The target is a phosphatidylinositol kinase from Bacteroidales, possibly a single domain: MRKCKVYVNGIEAGILTEFDFPRNYQFKYHEEYLNSKLPGVSLSMPLQDKEYHSPVLFPYFFNLLSEGENRAMQASIHHIDKDDDFGILLATARYDTVGAVTVEPIYD

The starting antibody Fv, with heavy (HC) and light (LC) chains each numbered sequentially: VH: EVQLVQSGAEVKKPGESLKISCKGSGYTFTEDYIGWVRQMPGKGLEWMGIIFPNKSRTRYSPSFQGQVTISADKSITTAYLQWSSLKASDTAMYYCARIEIKGGWLIDHWGQGTLVTVSS VL: DIVMTQTPLSSPVTLGQPASISCRSSQSVSYDPDYHSLYWLQQRPGQPPRLLIYEASKRASGVPDRFSGSGAGTDFTLKISRVEAEDVGVYYCMQFYKNPGTFGGGTKVEIK

The predicted pose of the binder on its target:
């Protein structure tokens, strides 16, 4: 199980979790963020109390990833399987994203 | 209004190539997954794979990996299903479906289907 | 892959009488006790599939209230309280808890 904090404009909005058995993804807004009336992660993931679930990485976070040769190079540099979308997200979306959303890995 | 419009029925011979289409409208094509479902004559439904069109990122069901190509062209909001060399066993009805994340992985919009007939 | 098993394979019913269709999954398709990746689809003769039920029990838009879904974990049921002529077709359960998504084998509902 891997997790990250998700920031919108530098404010921690929620937690993105990858479960392993079976592989699926959860995103949950913090209750205090829902109460703040701040923007959601995206128009496709509006503020809601109910958590989001998907058997594959959510489209918005997928959109943060590089494509083609750049993705392959990033995976190689970070020693990550080229098919590990979540691993690449954790390695590349901390500080250098284009847009309002960044992630911070949670290590236990 | 969300619509998925598929290309027309095809009659082909074994060994021929084929590319069928699914054009989406009435929603933001780049924010959802599109999936393809096969229904062989007199049989049930089976997922072939899903694509995230914005990144052209495809997840095939294992039995279809290497058997077909799923692709998309986001500039014309269209997903594709393609065979390089058709077999008689590819005779089936093929549906596309939109998988909406906002609705909680909601699969409520389906194309009308494309009948593919492969016979010598 | 998650195997979805439907019973019965065929359900002939008298108009106005109830019908009940069972779906069992080879492993849990529930994220929690109240949140299930379980769908019911209707396919009328010659038509594409139509979503009836999502999250095991929620009716899709435009679906009459004579259709209801229930269950959790590995055991799910679709009920039609009063079968009408337009309800003739094949009904499928489906999970997308795990990729690949998988369908049940289908249950044919017909008027006897």
């Amino acid at each position: 199980m891997r997790k990250c904090k998700v920031y919108v404009n530098g404010i921690e909005a929620g937690i993105l979790t990858e479960f392993d058995f079976p592989r699926n993804y959860q995103f949950k807004y913090h209750e205090e963020y829902l109460n703040s009336k701040l923007p959601g992660v995206s128009l496709s993931m509006p503020l809601q109390d109910k958590e989001y679930h998907s058997p594959v990485l959510f489209p918005y976070f997928f959109n943060l990833l590089s494509e083609g040769e750049n993705r392959a190079m990033q995976a190689s540099i970070h020693h990550i399987d080229k098919d590990d979308d979540f691993g690449i997200l954790l390695a590349t979306a901390r500080y250098d994203t284009v847009g309002a959303v960044t992630v911070e890995p949670i290590y236990d | 209004e969300v619509q998925l419009v598929q290309s027309g029925a095809e009659v082909k011979k074994p060994g021929e190539s084929l590319k069928i289409s699914c054009k989406g409208s009435g929603y933001t094509f780049t924010e959802d997954y599109i999936g393809w479902v096969r229904q062989m004559p007199g049989k049930g439904l089976e997922w072939m794979g899903i694509i995230f069109p914005n990144k052209s990122r495809t997840r095939y069901s294992p039995s279809f990996q290497g058997q077909v190509t799923i692709s998309a062209d986001k500039s014309i909001t269209t997903a594709y299903l393609q065979w390089s060399s058709l077999k008689a066993s590819d005779t089936a009805m093929y549906y596309c479906a939109r998988i909406e994340i906002k609705g909680g992985w909601l699969i409520d919009h389906w194309g009308q289907g494309t009948l593919v007939t492969v016979s010598s | 892959d998650i195997v979805m098993t439907q019973t019965p394979l065929s359900s002939p019913v008298t108009l106005g009488q109830p019908a009940s269709i069972s779906c069992r999954s080879s492993q849990s398709v529930s994220y929690d006790p109240d949140y299930h990746s379980l769908y019911w689809l209707q396919q009328r003769p010659g038509q594409p599939p139509r979503l009836l039920i999502y999250e095991a029990s929620k009716r899709a838009s435009g679906v009459p209230d004579r259709f209801s879904g229930s269950g959790a974990g590995t055991d799910f049921t679709l009920k039609i309280s009063r079968v009408e002529a337009e309800d003739v077709g094949v009904y499928y359960c489906m999970q997308f808890y795990k990729n690949p998504g998988t369908f049940g084998g289908g249950t044919k509902v017909e008027i006897k």

All structures and effects on binding are computed estimates, untested by experiment.

The first candidate is HC K55G/LC F96W. Predicted verdict: a greatly impaired binder. In the starting baseline, HC K55 lies against target F62, N63 and E67 and hydrogen-bonds to the backbone of N63 and L65, while LC F96 rests on target P55. The variant cannot be placed reliably on the target. Glycine removes a supporting side chain and tryptophan may crowd the proline, but their effects cannot be separated.

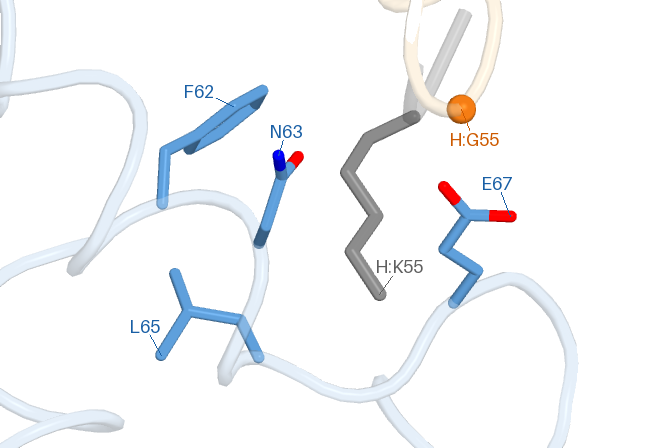
HC K55G near target F62, N63, L65 and E67, with the old side chain gray, the new orange and target residues blue. Throughout, dashed lines are the polar contacts of just the one model drawn; some don't hold up in repeat predictions, and the text doesn't count them.

Set against the baseline, LC Y31W has indistinguishable predicted binding. The tyrosine touches target H53, and the larger indole also reaches N24. Either aromatic ring appears to serve here, and tyrosine stays.

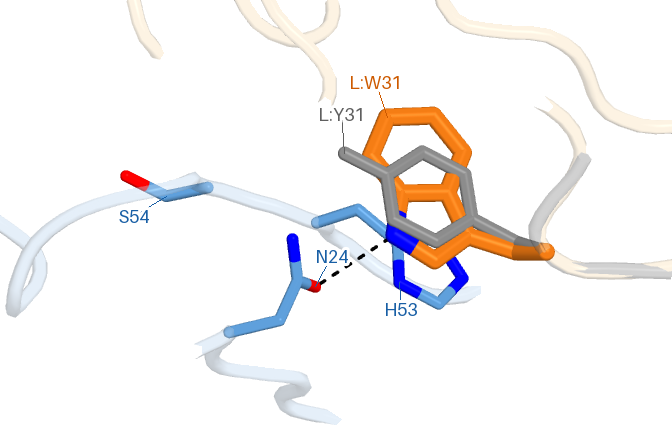
LC Y31W near target N24, H53 and S54.

Carrying LC Y97V, the binder is expected to attach about as firmly. Valine keeps the contact with target P22, and its backbone hydrogen-bonds to N24. Elsewhere, LC Y31 gains a hydrogen bond to target N24 and HC F52 loses touch with target F62, among other shifts. A small hydrophobic group seems sufficient against P22, but the baseline is unchanged.

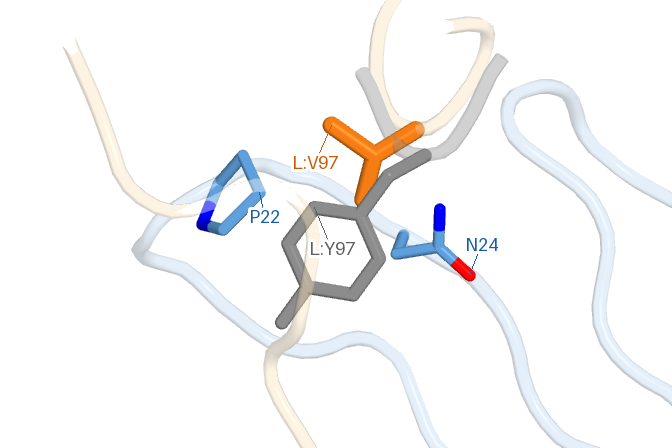
LC Y97V beside target P22 and N24.

If HC R59N is introduced, the binder is predicted to be a far looser partner. The arginine forms a salt bridge with target D85, and with the shorter, neutral asparagine no dependable binding mode emerges. Lost reach and charge near this acidic residue may contribute, though the bridge alone need not explain the drop.

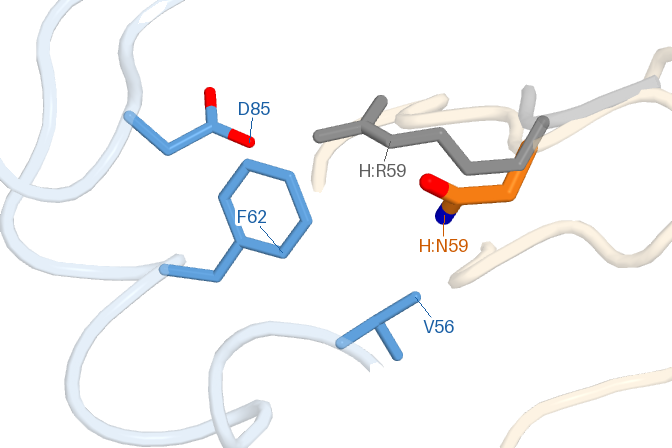
HC R59N laid onto the baseline pose, with target V56, F62 and D85.

Next is HC K102T. Predicted verdict: a greatly improved binder. The lysine touches target S44 and P46, whereas threonine keeps only S44. Meanwhile HC R57 gains contact with target D83, and HC W105 a hydrogen bond to target S54. A compact, uncharged residue may let CDR-H3 settle better against the surface. This candidate becomes the baseline.

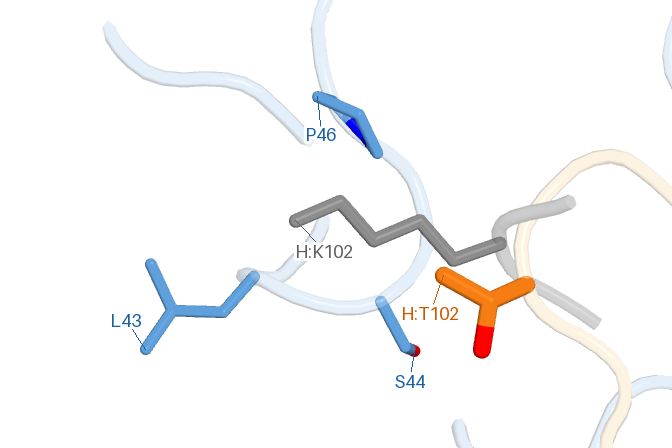
HC K102T near target L43, S44 and P46.

Compared with that baseline, HC K55N has far inferior modeled binding. The lysine's contacts with target F62, N63 and E67 disappear, along with its hydrogen bond to the L65 backbone. Asparagine finds no lasting partner, and the antibody sits differently. It is probably too short and polar to replace the lysine's hydrocarbon stem against F62.

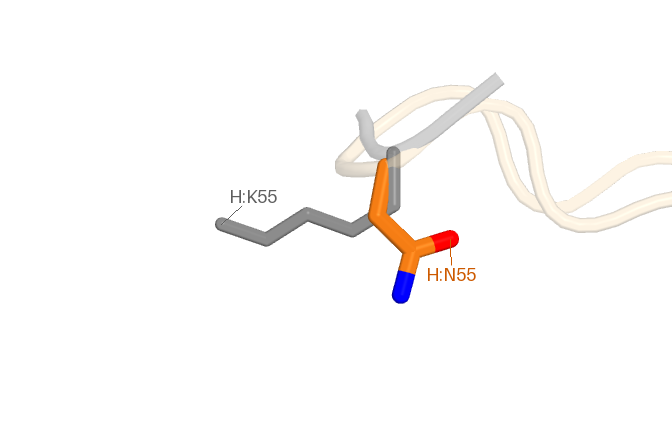
HC K55N, with the old binder laid onto the new pose and no target residue near enough to draw.

With LC N99S, the binder should attach with similar predicted firmness. Asparagine only grazes target P55 and V56, while serine settles against P55. HC K55 gains a salt bridge to target E67 as HC R59 loses its own to target D85, so that bridge seems dispensable in this setting. The substitution is not kept.

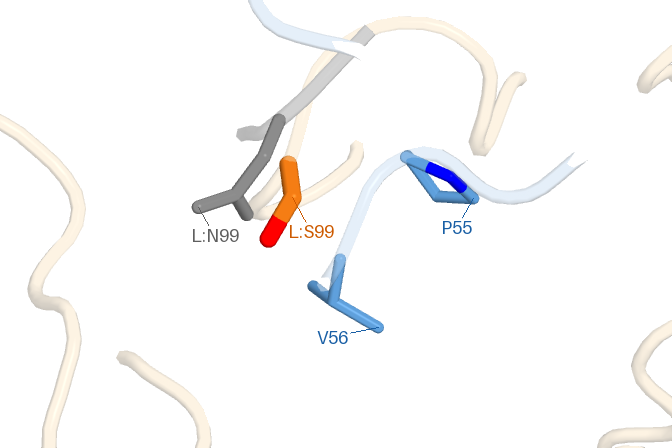
LC N99S beside target P55 and V56.

If HC R57I is built in, the target is expected to find the binder a much looser partner. Arginine lies on target F62 and D83, hydrogen-bonds to the D83 backbone and pairs with D85. Isoleucine retains only F62. Neither relief from the nearby positive charge of target R71 nor new contacts by HC I50 and K55 make up the loss, suggesting that the arginine's charged tip matters.

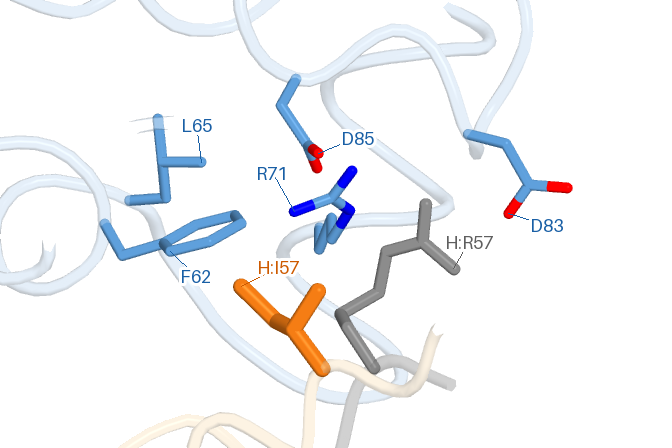
HC R57I among target F62, L65, R71, D83 and D85.

The next candidate is HC D32S/LC G101A. Predicted verdict: an improved binder. Neither position holds a stable contact with the target before or after, so contacts do not explain the gain. An effect on loop shape is possible, but neither substitution can be credited alone. Both join the baseline.

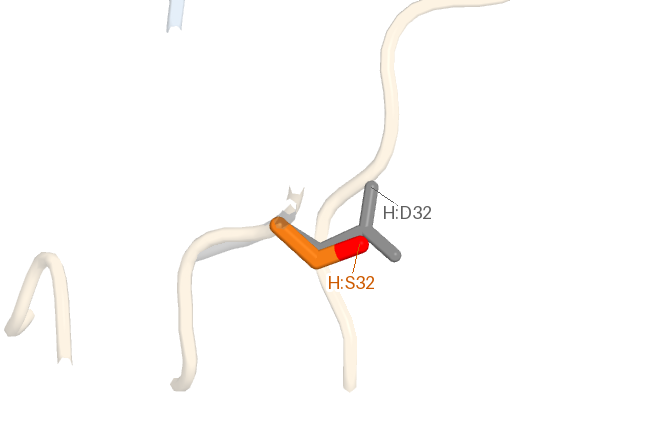
HC D32S, with no target residue near enough to draw.

Set against the updated baseline, HC W105P shows superior computed binding. Tryptophan covers target S54, P55 and V56 and hydrogen-bonds to S54, while proline touches only P55. The smaller footprint does not account for the gain, though proline may hold CDR-H3 in a suitable shape. It is carried forward.

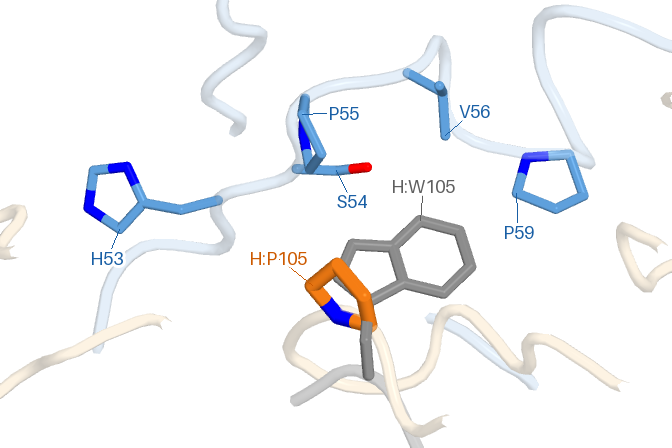
HC W105P near target H53, S54, P55, V56 and P59.

Carrying HC I101E, the binder is predicted to hold on about equally well. Isoleucine rests against target F58 and P59. Glutamate keeps P59 and hydrogen-bonds to S54, while HC P105 slips off target P55. The polar gain may offset the lost packing, and isoleucine stays.

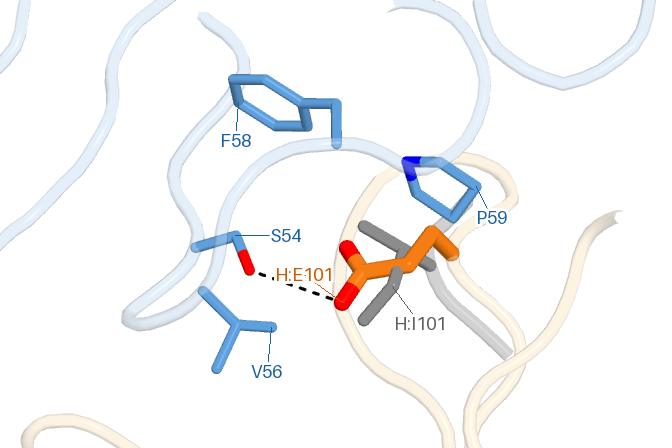
HC I101E near target S54, V56, F58 and P59.

If LC N99I is introduced, the binder is modeled as an essentially unchanged partner. Isoleucine turns a glancing approach to target P55 and V56 into hydrophobic contact with V56, but HC R57 loses a salt bridge to target D83. Like serine, it brings no clear advantage and is set aside.

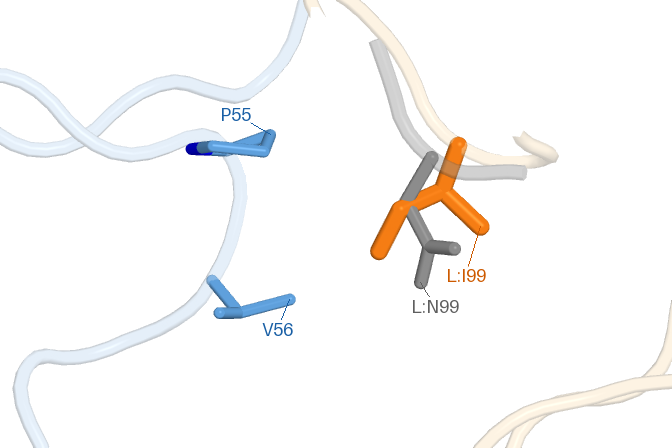
LC N99I beside target P55 and V56.

For HC T30I, the predicted verdict is an equivalent binder. Both residues hydrogen-bond to target N63 through their own backbone, which probably explains why the side chain matters little. The baseline keeps threonine.

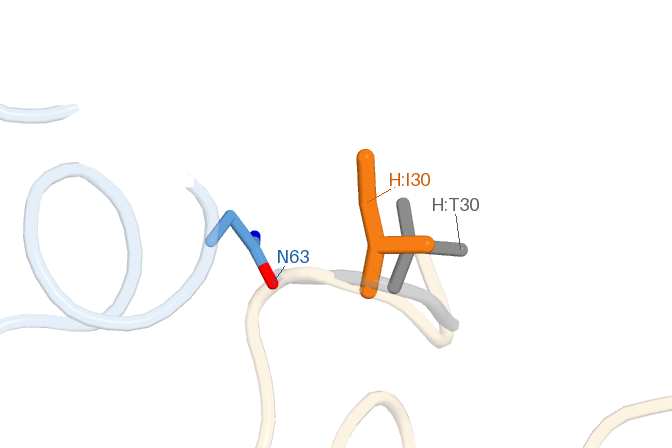
HC T30I beside target N63.

HC K55L is compared with the baseline, and its computed binding is about the same. Leucine retains contact with target F62 and E67 but gives up N63 and the hydrogen bond to the L65 backbone. Taken with the asparagine result, this suggests that a sizeable aliphatic surface matters more here than positive charge. Lysine remains in place.

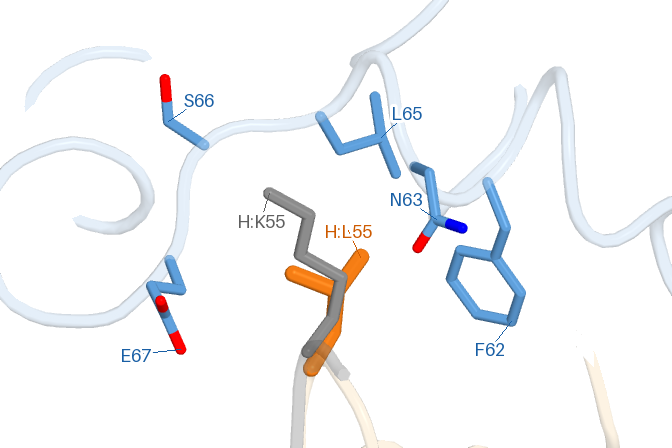
HC K55L near target F62, N63, L65, S66 and E67.

Carrying HC F52M/LC Y97I, the binder is expected to attach far less firmly. HC F52 spans target P59, F62 and N63, and methionine loses N63. LC I97 keeps the backbone hydrogen bond to target N24 but leaves P22. Other losses include HC Y33 against target F62 and the salt bridge from HC K74 to target E67. The earlier tolerance of LC Y97V casts suspicion on the missing phenyl ring, but neither substitution is tested alone.

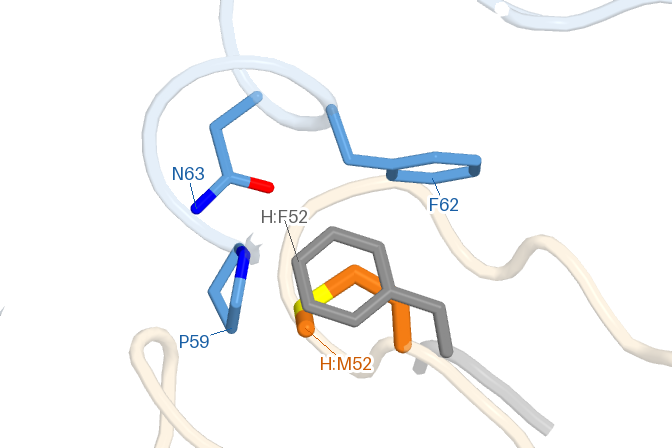
HC F52M beside target P59, F62 and N63.

If HC Y33W is built in, the binder becomes a looser partner in the model. Tyrosine sits against target V56, P59 and F62 and hydrogen-bonds to the L57 backbone. Tryptophan keeps only V56 and F62, and the salt bridges from HC R57 to target D83 and HC R59 to target D85 also go. The site seems to suit tyrosine's smaller ring and hydroxyl.

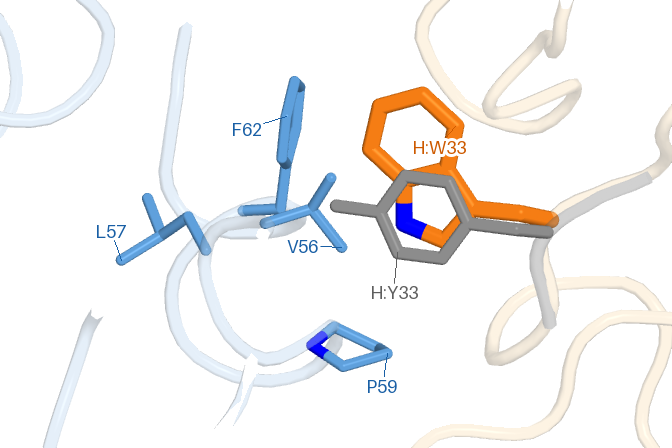
HC Y33W among target V56, L57, P59 and F62.

For HC I101Y/HC G104A, the predicted verdict is an equivalent binder. Tyrosine preserves the isoleucine's contacts with target F58 and P59 and adds packing and a hydrogen bond at S54. Glycine only skims target H53, and alanine just brushes Y52 and H53. Gains may be balanced by losses, including HC P105 against target P55. Neither substitution is kept.

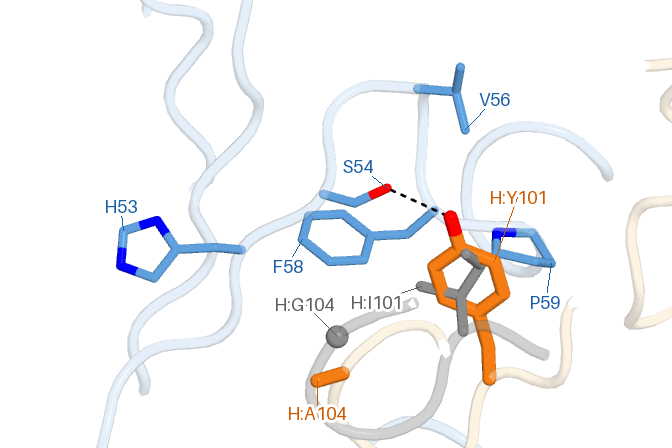
HC I101Y/HC G104A near target H53, S54, V56, F58 and P59.

The best design overall carries HC D32S/HC K102T/HC W105P/LC G101A and is predicted to bind far better than the start: VH: EVQLVQSGAEVKKPGESLKISCKGSGYTFTESYIGWVRQMPGKGLEWMGIIFPNKSRTRYSPSFQGQVTISADKSITTAYLQWSSLKASDTAMYYCARIEITGGPLIDHWGQGTLVTVSS VL: DIVMTQTPLSSPVTLGQPASISCRSSQSVSYDPDYHSLYWLQQRPGQPPRLLIYEASKRASGVPDRFSGSGAGTDFTLKISRVEAEDVGVYYCMQFYKNPATFGGGTKVEIK

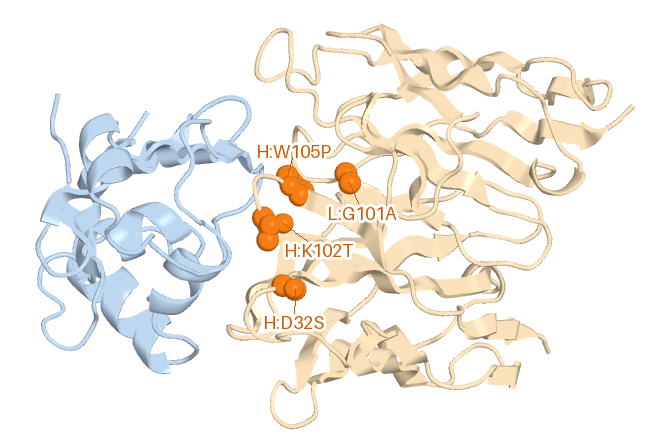
The final complex, with the target pale blue, the binder pale orange and side chains that differ from the start as orange spheres.

The predictions favor a binder that covers the target's hydrophobic patch at V56, P59 and F62 and offers positive charge to nearby D83 and D85. That means tyrosine at HC 33, probably phenylalanine at HC 52, a substantial aliphatic chain such as lysine or leucine at HC 55, and arginines at HC 57 and 59. In CDR-H3 they favor compact residues, threonine at HC 102 and proline at HC 105. Away from direct contact, they favor HC S32 together with LC A101.

HC 30 and 101 and LC 31, 97 and 99 accept some variation, though added contacts there bring no clear predicted gain. The substitutions to avoid are a short polar residue at HC 55, shorter neutral replacements for either arginine, and a bulkier ring at HC 33.